# Mutating a minibinder against a cyanobacterial DUF4157 protein

The target is a DUF4157 domain-containing protein from Cyanobacteriota, and the sequence used here may be just one domain of it.

Target sequence: MPLVRSLRQAGYTVLFAKPPVQGAYGATNARKKMVWLAPITVELGIARQALIHEAVHAAQGCPKGKLTTIGWSYGLLPVVEREMKGVLYRNYPHAKHDVEREAFMMQGHPKAFELIAAALKQRCR

The site spans helices, strands and loops. It includes nonpolar residues such as Val4, Phe16, Val42 and Phe113, and charged ones such as Arg5, Glu43 and Arg48. The binder is a helical miniprotein of 74 residues.

Starting binder: SNKFEPYSSNKETLEYFLEEVEKDKKKGLKRLKRFLKGLEKLEKDENFSELFDEEFIQELKKELKKFVKKVESQ

Predicted starting complex, target first:
């Protein structure tokens, strides 16, 4: 099933439009059930990664709009995990590391779309 | 430092690339071609299926391709 359809079946409005956050490549508002994918991500060649990232947050925000971790436990190559930890600590110094870690982890996961779609179906009744 | 977020409609997208080509023909064309290539990739990606209004995207591609041909003939 297409990821955009999975998001919409979970109650999300999915927009190919500039997000409400200035400078963002995408955004998820789990309370309002909205996902944005910024058109600039197409020019930059990162639309897939941006959609994956926001779709993880969409699943994390079900059912009640507060982001909670899905709880995926996938082994990453040690060098990838170390690089990801560095990014998280430099860019997200607050206690939201776990939810962002899941989103960044899925961007490189070969089954990202399937796993996110399953989480949406399970959590967003 | 307000970042410009250039793509919210067909008209705005067209105007953005017109301005970029006017500022620097080579760089503007390169970015426009990259955008067009990216759109064609996403149209083939089933996970982005139903994201785009088909009429909207085909009109946008047509106008941008027409613009590319015009600029390259100069």
């Amino acid at each position: 099933m297409p990821l955009v359809r999975s998001l919409r079946q979970a109650g999300y409005t999915v927009l190919f439009a500039k997000p409400p956050v200035q400078g963002a490549y995408g955004a998820t508002n789990a309370r309002k059930k909205m996902v944005w994918l910024a058109p600039i991500t197409v020019e930059l060649g990162i639309a897939r990664q941006a959609l994956i990232h926001e779709a993880v947050h969409a699943a994390q925000g079900c059912p009640k709009g507060k982001l909670t971790t899905i709880g995926w436990s996938y082994g990453l190559l040690p060098v990838v995990e170390r690089e990801m930890k560095g990014v998280l600590y430099r860019n997200y110094p607050h206690a939201k590391h776990d939810v962002e870690r899941e989103a960044f982890m899925m961007q490189g996961h070969p089954k990202a779309f399937e796993l996110i779609a399953a989480a949406l179906k399970q959590r967003c009744r | 430092s307000n970042k410009f977020e250039p793509y919210s409609s067909n008209k705005e997208t067209l105007e953005y690339f017109l301005e970029e080509v006017e500022k620097d023909k080579k760089k503007g064309l390169k970015r426009l071609k990259r955008f067009l290539k990216g759109l064609e990739k996403l149209e083939k990606d089933e996970n982005f299926s139903e994201l785009f209004d088909e009429e909207f995207i085909q009109e946008l591609k047509k106008e941008l391709k027409k613009f590319v041909k015009k600029v390259e003939s100069q």

Every structure and binding outcome here is computed, with no measured affinity behind it. Each trial mutates the best design so far, called the incumbent, and is judged against it.

## Trial 1: Glu5Ser

Problem. Binder Glu5, in helix 1, has no lasting contact with the target. Does Glu5Ser leave predicted affinity intact?

Solution. No, it drops, and the variant has no reliable pose. The contacts do not explain why. The starting design remains the incumbent.

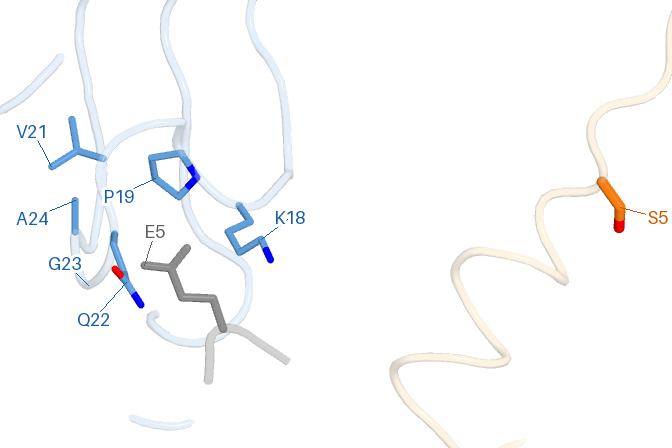
Glu5Ser laid onto the earlier pose near target Lys18, Pro19 and Val21, with the old side chain gray, the new one orange and target residues blue. These views use one predicted model apiece and draw its polar contacts as dashes; a bond that most other predictions lack is treated as absent in the text.

## Trial 2: Phe52Ser

Problem. Binder Phe52, in helix 3, rests against target Phe16. Does Phe52Ser weaken or strengthen the modelled grip?

Solution. Neither, it is essentially unchanged. Serine makes no persistent target contact, which suggests that this aromatic pairing is dispensable. The incumbent stays.

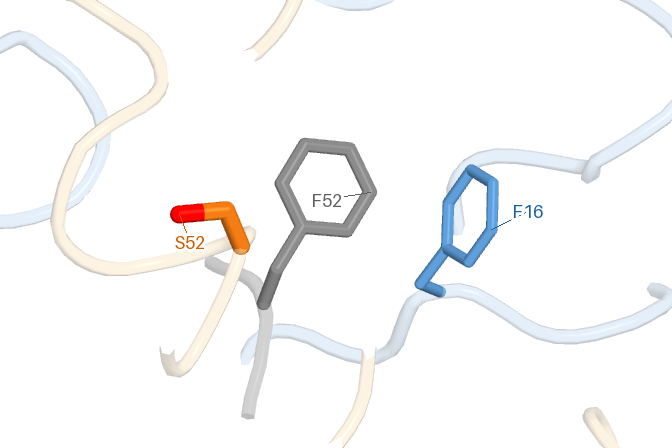
Phe52Ser beside target Phe16.

## Trial 3: Phe4Glu

Problem. Binder Phe4, in helix 1, does not consistently touch the target. If built, would Phe4Glu be expected to outbind the incumbent?

Solution. Most likely, yes. Glu4 makes no lasting contact either, but binder Tyr16 gains a hydrogen bond to target Glu43. The benefit seems indirect, perhaps because glutamate suits the start of a helix. Phe4Glu is carried forward.

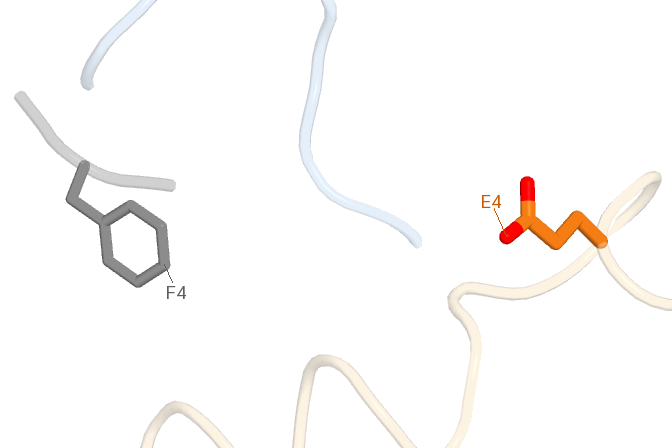
Phe4Glu, with the old binder laid onto the new pose and no target residue close enough to draw.

## Trial 4: Phe35Ile

Problem. Binder Phe35, in helix 2, lies against target Pro39, Val42 and Glu43. Does computed affinity survive Phe35Ile?

Solution. No, it falls sharply, and no dependable pose emerges. Isoleucine is hydrophobic too, but probably cannot cover the same surface as a broad, flat ring.

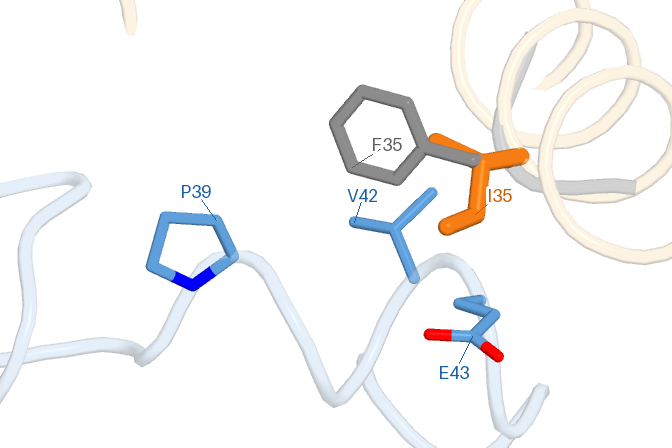
Phe35Ile laid onto the earlier pose, with target Pro39, Val42 and Glu43.

## Trial 5: Phe52His

Problem. Binder Phe52 still contacts target Phe16. Does Phe52His loosen or tighten the predicted hold?

Solution. It loosens it. Histidine keeps the Phe16 contact, while binder Arg34 gains a salt bridge to target Glu43 and binder Leu51 a backbone hydrogen bond to target Arg8. These contacts do not account for the decline, especially as serine is tolerated here.

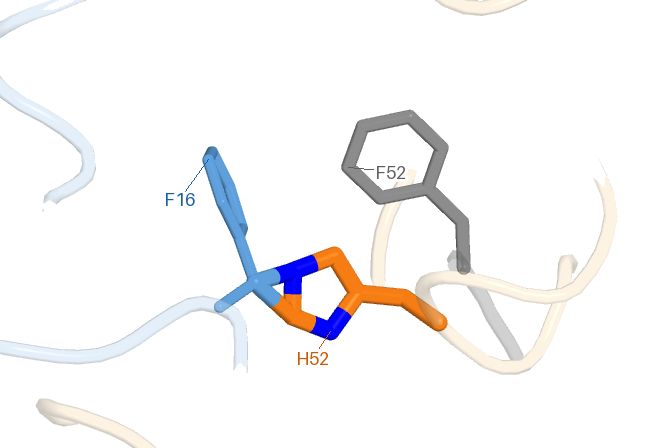
Phe52His beside target Phe16.

## Trial 6: Glu50Ile + Phe52Tyr

Problem. In binder helix 3, Glu50 packs and forms a salt bridge with target Arg5, and makes a backbone hydrogen bond to target Arg8. Binder Phe52 meets target Phe16. Would Glu50Ile + Phe52Tyr beat the incumbent in predicted binding?

Solution. Probably not; it falls far short, without a credible pose. Isoleucine cannot pair with arginine's charge, a plausible cause, but the tyrosine may share the blame.

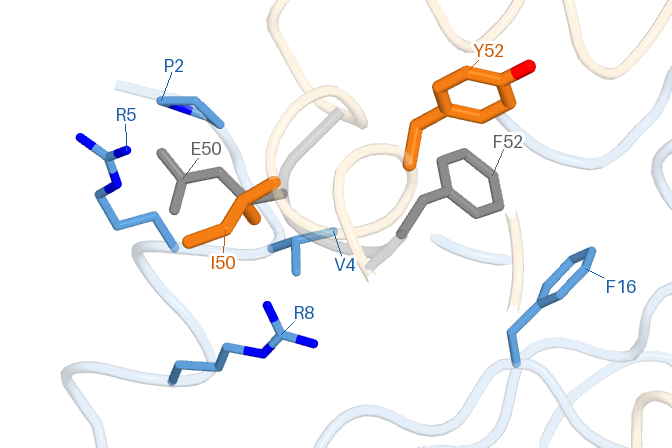
Glu50Ile + Phe52Tyr, with target Pro2, Val4, Arg5, Arg8 and Phe16.

## Trial 7: Glu50Asp + Phe52Tyr

Problem. Binder Glu50 engages target Arg5 and Arg8, and binder Phe52 touches target Phe16. Does Glu50Asp + Phe52Tyr preserve modelled affinity?

Solution. No, it drops, and the pose shifts. Asp50 only grazes target Met1 and Pro2, and Tyr52 brushes Pro2 and Phe16. Hydrogen bonds from binder Tyr16 to target Glu43 and from binder Asn47 to the target Leu3 backbone disappear. Aspartate may be too short to reach Arg5, though neither mutation is tested alone.

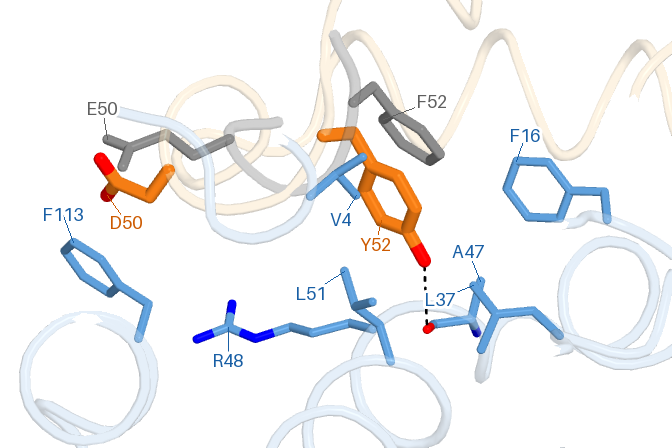
Glu50Asp + Phe52Tyr, with the old binder laid onto the new pose, near target Val4, Phe16, Arg48 and Phe113.

## Trial 8: Phe48Tyr

Problem. Binder Phe48, in the loop before helix 3, nestles among target Leu37, Ala47, Arg48 and Leu51. Is Phe48Tyr predicted to weaken or strengthen the grip?

Solution. It weakens it greatly, leaving no trustworthy pose. The added hydroxyl probably finds neither room nor a partner in this largely nonpolar pocket.

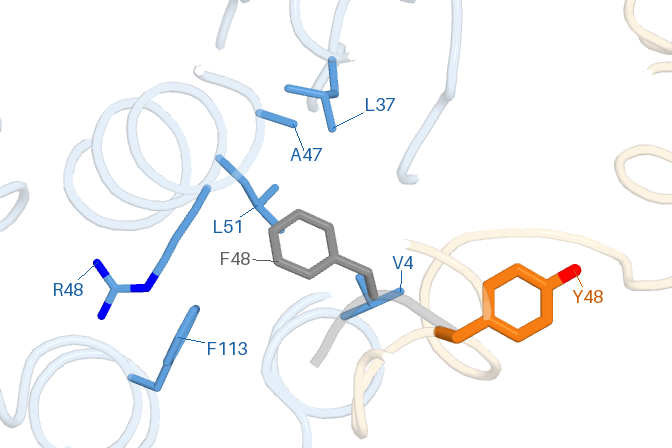
Phe48Tyr laid onto the earlier pose, with target Leu37, Ala47, Arg48, Leu51 and Phe113.

## Trial 9: Leu51Val

Problem. Binder Leu51, in helix 3, sits against target Val4 and Phe16. Would a Leu51Val variant be expected to bind better than the incumbent?

Solution. Probably not; it falls short. The binder docks differently, with Val51 forming backbone hydrogen bonds to target Leu3 and Val4 and touching target Arg48, Leu51 and Phe113. Valine, shorter and less suited to helices, may be unable to support the original arrangement.

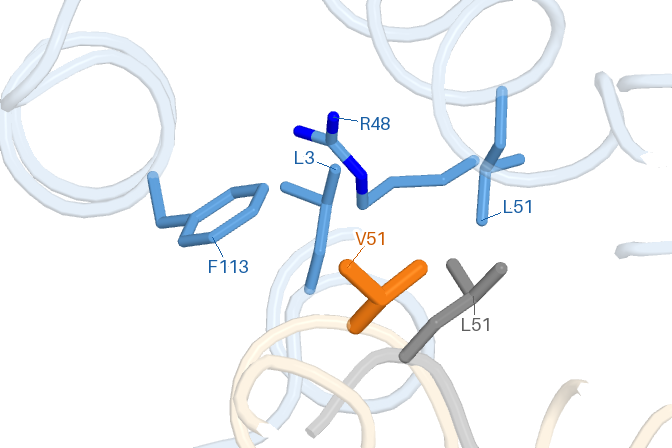
Leu51Val, with the old binder laid onto the new pose, near target Leu3, Arg48, Leu51 and Phe113.

## Trial 10: Phe48Pro

Problem. Binder Phe48 occupies the pocket of target Leu37, Ala47, Arg48 and Leu51. Does Phe48Pro leave computed affinity intact?

Solution. No, it declines. The pose changes, and Pro48 has no lasting target contact. Proline likely lacks the reach to fill the pocket and may also reshape the loop.

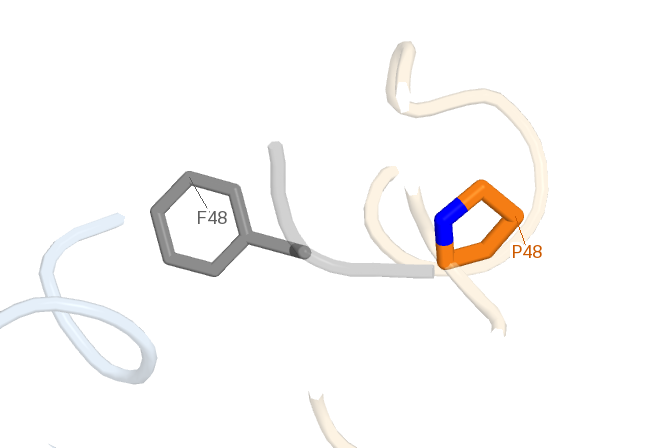
Phe48Pro, with the old binder laid onto the new pose and no target residue within drawing range.

## Trial 11: Arg31Lys + Glu54Asp

Problem. Binder Arg31, in helix 2, packs and forms a salt bridge with target Glu43. Binder Glu54, in a loop, has no stable target contact. Does Arg31Lys + Glu54Asp weaken or strengthen the modelled grip?

Solution. It strengthens it. Lys31 touches Glu43 without the salt bridge, and Asp54 stays unengaged. Binder Phe35 and Ile57 gain contact with target Phe16, while binder Phe48 trades target Leu37 for Phe113. Improved hydrophobic packing may be responsible, but neither mutation can be credited alone. Both are carried forward.

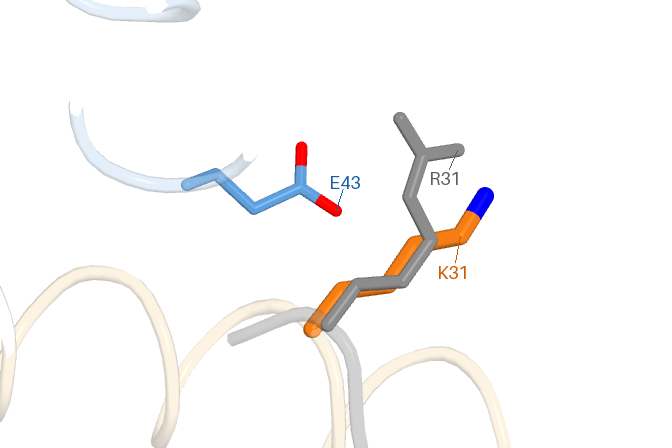
Arg31Lys beside target Glu43.

## Trial 12: Leu51Gln

Problem. Binder Leu51 now contacts target Val4, Val14, Leu15 and Phe16. Would Leu51Gln surpass the incumbent in predicted binding?

Solution. Probably not; it trails by a wide margin. In a different pose, Gln51 makes backbone hydrogen bonds to target Leu3 and Val4 and meets Arg48 and Phe113. A polar amide presumably suits leucine's greasy patch poorly. With the valine result, this suggests that both shape and hydrophobicity matter.

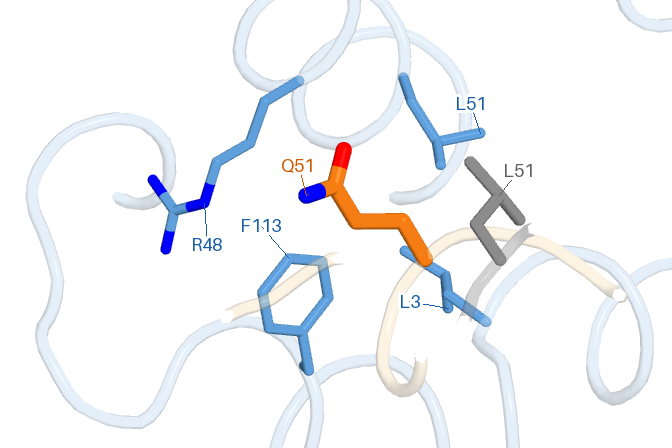
Leu51Gln, with the old binder laid onto the new pose, near target Leu3, Arg48, Leu51 and Phe113.

## Trial 13: Phe35Asn

Problem. Binder Phe35 now covers target Phe16, Pro39, Val42 and Glu43. Does predicted affinity hold up under Phe35Asn?

Solution. No, it drops steeply. The pose shifts, and Asn35 merely skims Pro39, Val42 and Glu43. Binder Lys31 loses target Glu43, and binder Leu51 and Phe52 lose target Phe16. Since isoleucine also fares badly, the large ring appears to seat helix 2.

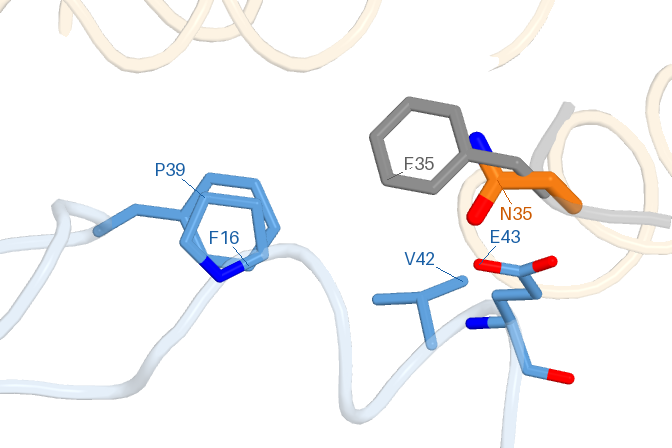
Phe35Asn with target Phe16, Pro39, Val42 and Glu43.

## Trial 14: Asn47Asp

Problem. Binder Asn47, in the loop, hydrogen bonds to the backbone of target Leu3, pairs backbone to backbone with Val4, and touches Leu3 and Phe113. Does Asn47Asp loosen or tighten the computed hold?

Solution. It loosens it severely. Asp47 keeps Phe113 and gains a salt bridge to target Arg48, but both hydrogen bonds vanish. Binder Phe35 also loses target Phe16, and binder Phe48 loses Phe113. Asparagine's side chain can donate a hydrogen bond and aspartate's cannot, which likely matters more than the new charge pair.

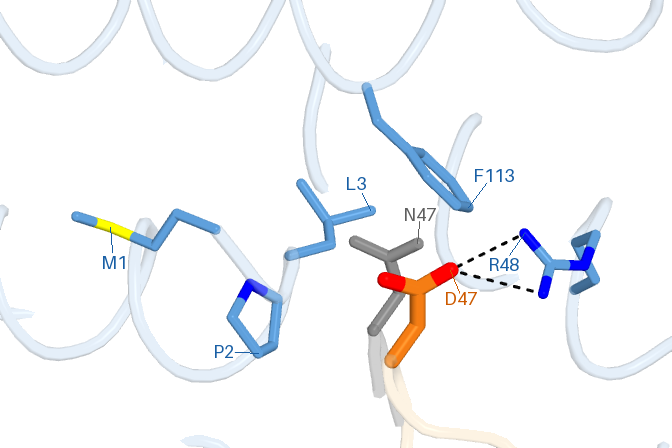
Asn47Asp with target Met1, Pro2, Leu3, Arg48 and Phe113.

## Trial 15: Glu50Met

Problem. Binder Glu50 has its salt bridge to target Arg5 and its backbone hydrogen bond to target Arg8. If built, would Glu50Met be expected to outbind the incumbent?

Solution. Probably not; it lags far behind. The binder adopts another pose, where Met50 forms a backbone hydrogen bond with target Leu3 and touches Phe113. Methionine offers length without charge, and the earlier aspartate offers charge without length, so both are probably needed.

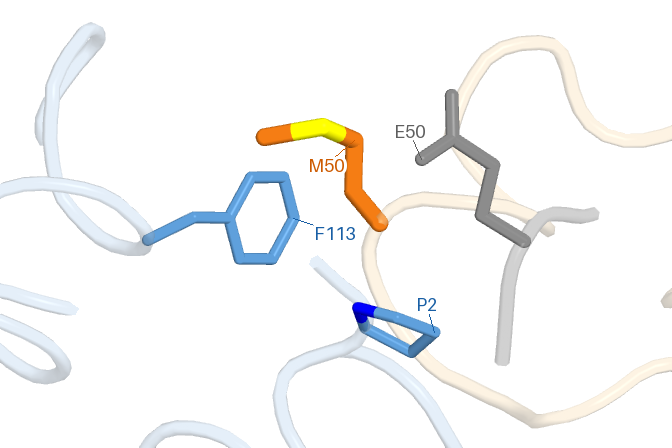
Glu50Met, with the old binder laid onto the new pose, near target Pro2 and Phe113.

## Trial 16: Phe48Gln

Problem. Binder Phe48 now lies against target Ala47, Arg48, Leu51 and Phe113. Does Phe48Gln keep modelled affinity intact?

Solution. No, it plunges. The binder sits differently, and Gln48 holds no consistent target contact. Taken with tyrosine and proline, this suggests a pocket that needs a bulky, fully nonpolar side chain.

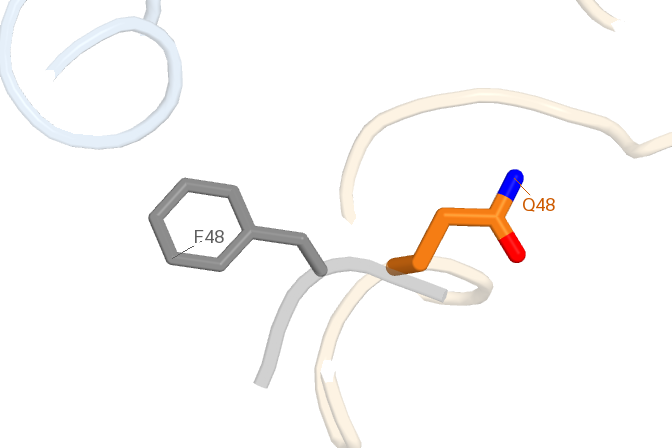
Phe48Gln, with the old binder laid onto the new pose and no target residue near enough to show.

## Trial 17: Ser8Glu

Problem. Binder Ser8, in helix 1, has no persistent target contact. Does Ser8Glu weaken or strengthen the predicted grip?

Solution. It strengthens it. Glu8 makes no lasting contact itself, but binder Leu42 picks up target Ala47 and binder Glu50 picks up target Val4, while binder Phe52 leaves target Phe16. Glutamate may stabilize helix 1 or complement the target's positive charges from a distance, though the contacts do not settle this. Ser8Glu is carried forward.

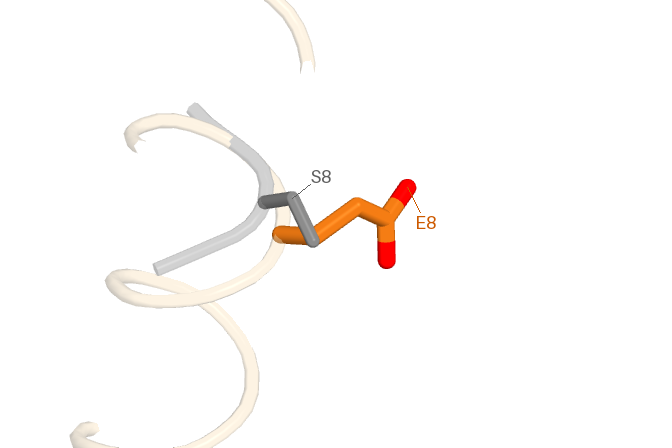
Ser8Glu, with no target residue close enough to draw.

## The best design

The overall best carries Phe4Glu + Ser8Glu + Arg31Lys + Glu54Asp. It is predicted to bind far better than the starting design, with a confidently modelled interface.

Final binder: SNKEEPYESNKETLEYFLEEVEKDKKKGLKKLKRFLKGLEKLEKDENFSELFDDEFIQELKKELKKFVKKVESQ

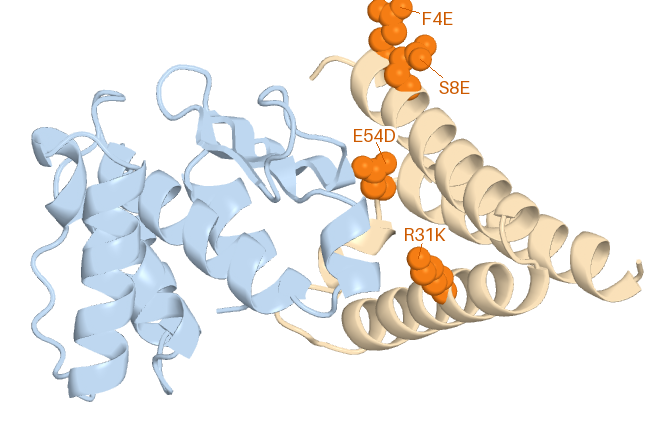
The whole final complex, with the target pale blue, the binder pale orange and side chains that differ from the start as orange spheres.

## What this target wants

The predictions favor three hydrophobic anchors on the binder: Phe35 over target Phe16, Pro39, Val42 and Glu43; Phe48 against target Arg48, Leu51 and Phe113; and Leu51 on target Val4 and Val14. They also favor two polar anchors: Asn47, hydrogen bonding to the target backbone at Leu3 and Val4, and Glu50, long and acidic enough to pair with target Arg5.

Other binder residues support these in the final model but are never mutated. Leu39 and Ile57 cover target Phe16, and Leu42 meets Ala47. Ser9 and Glu12 engage target Lys18, Tyr16 bonds to Glu43, and Asp45 pairs with Arg48.

The predicted gains come from outside the anchors, through glutamates at binder positions 4 and 8 and the combination of Lys31 and Asp54. Binder position 52 tolerates serine, though histidine there, like serine at position 5, lowers predicted affinity. Above all, the predictions advise against shrinking the hydrophobic anchors or making them polar, adding a hydroxyl at position 48, swapping the amide at 47 for an acid, or removing the charge at 50.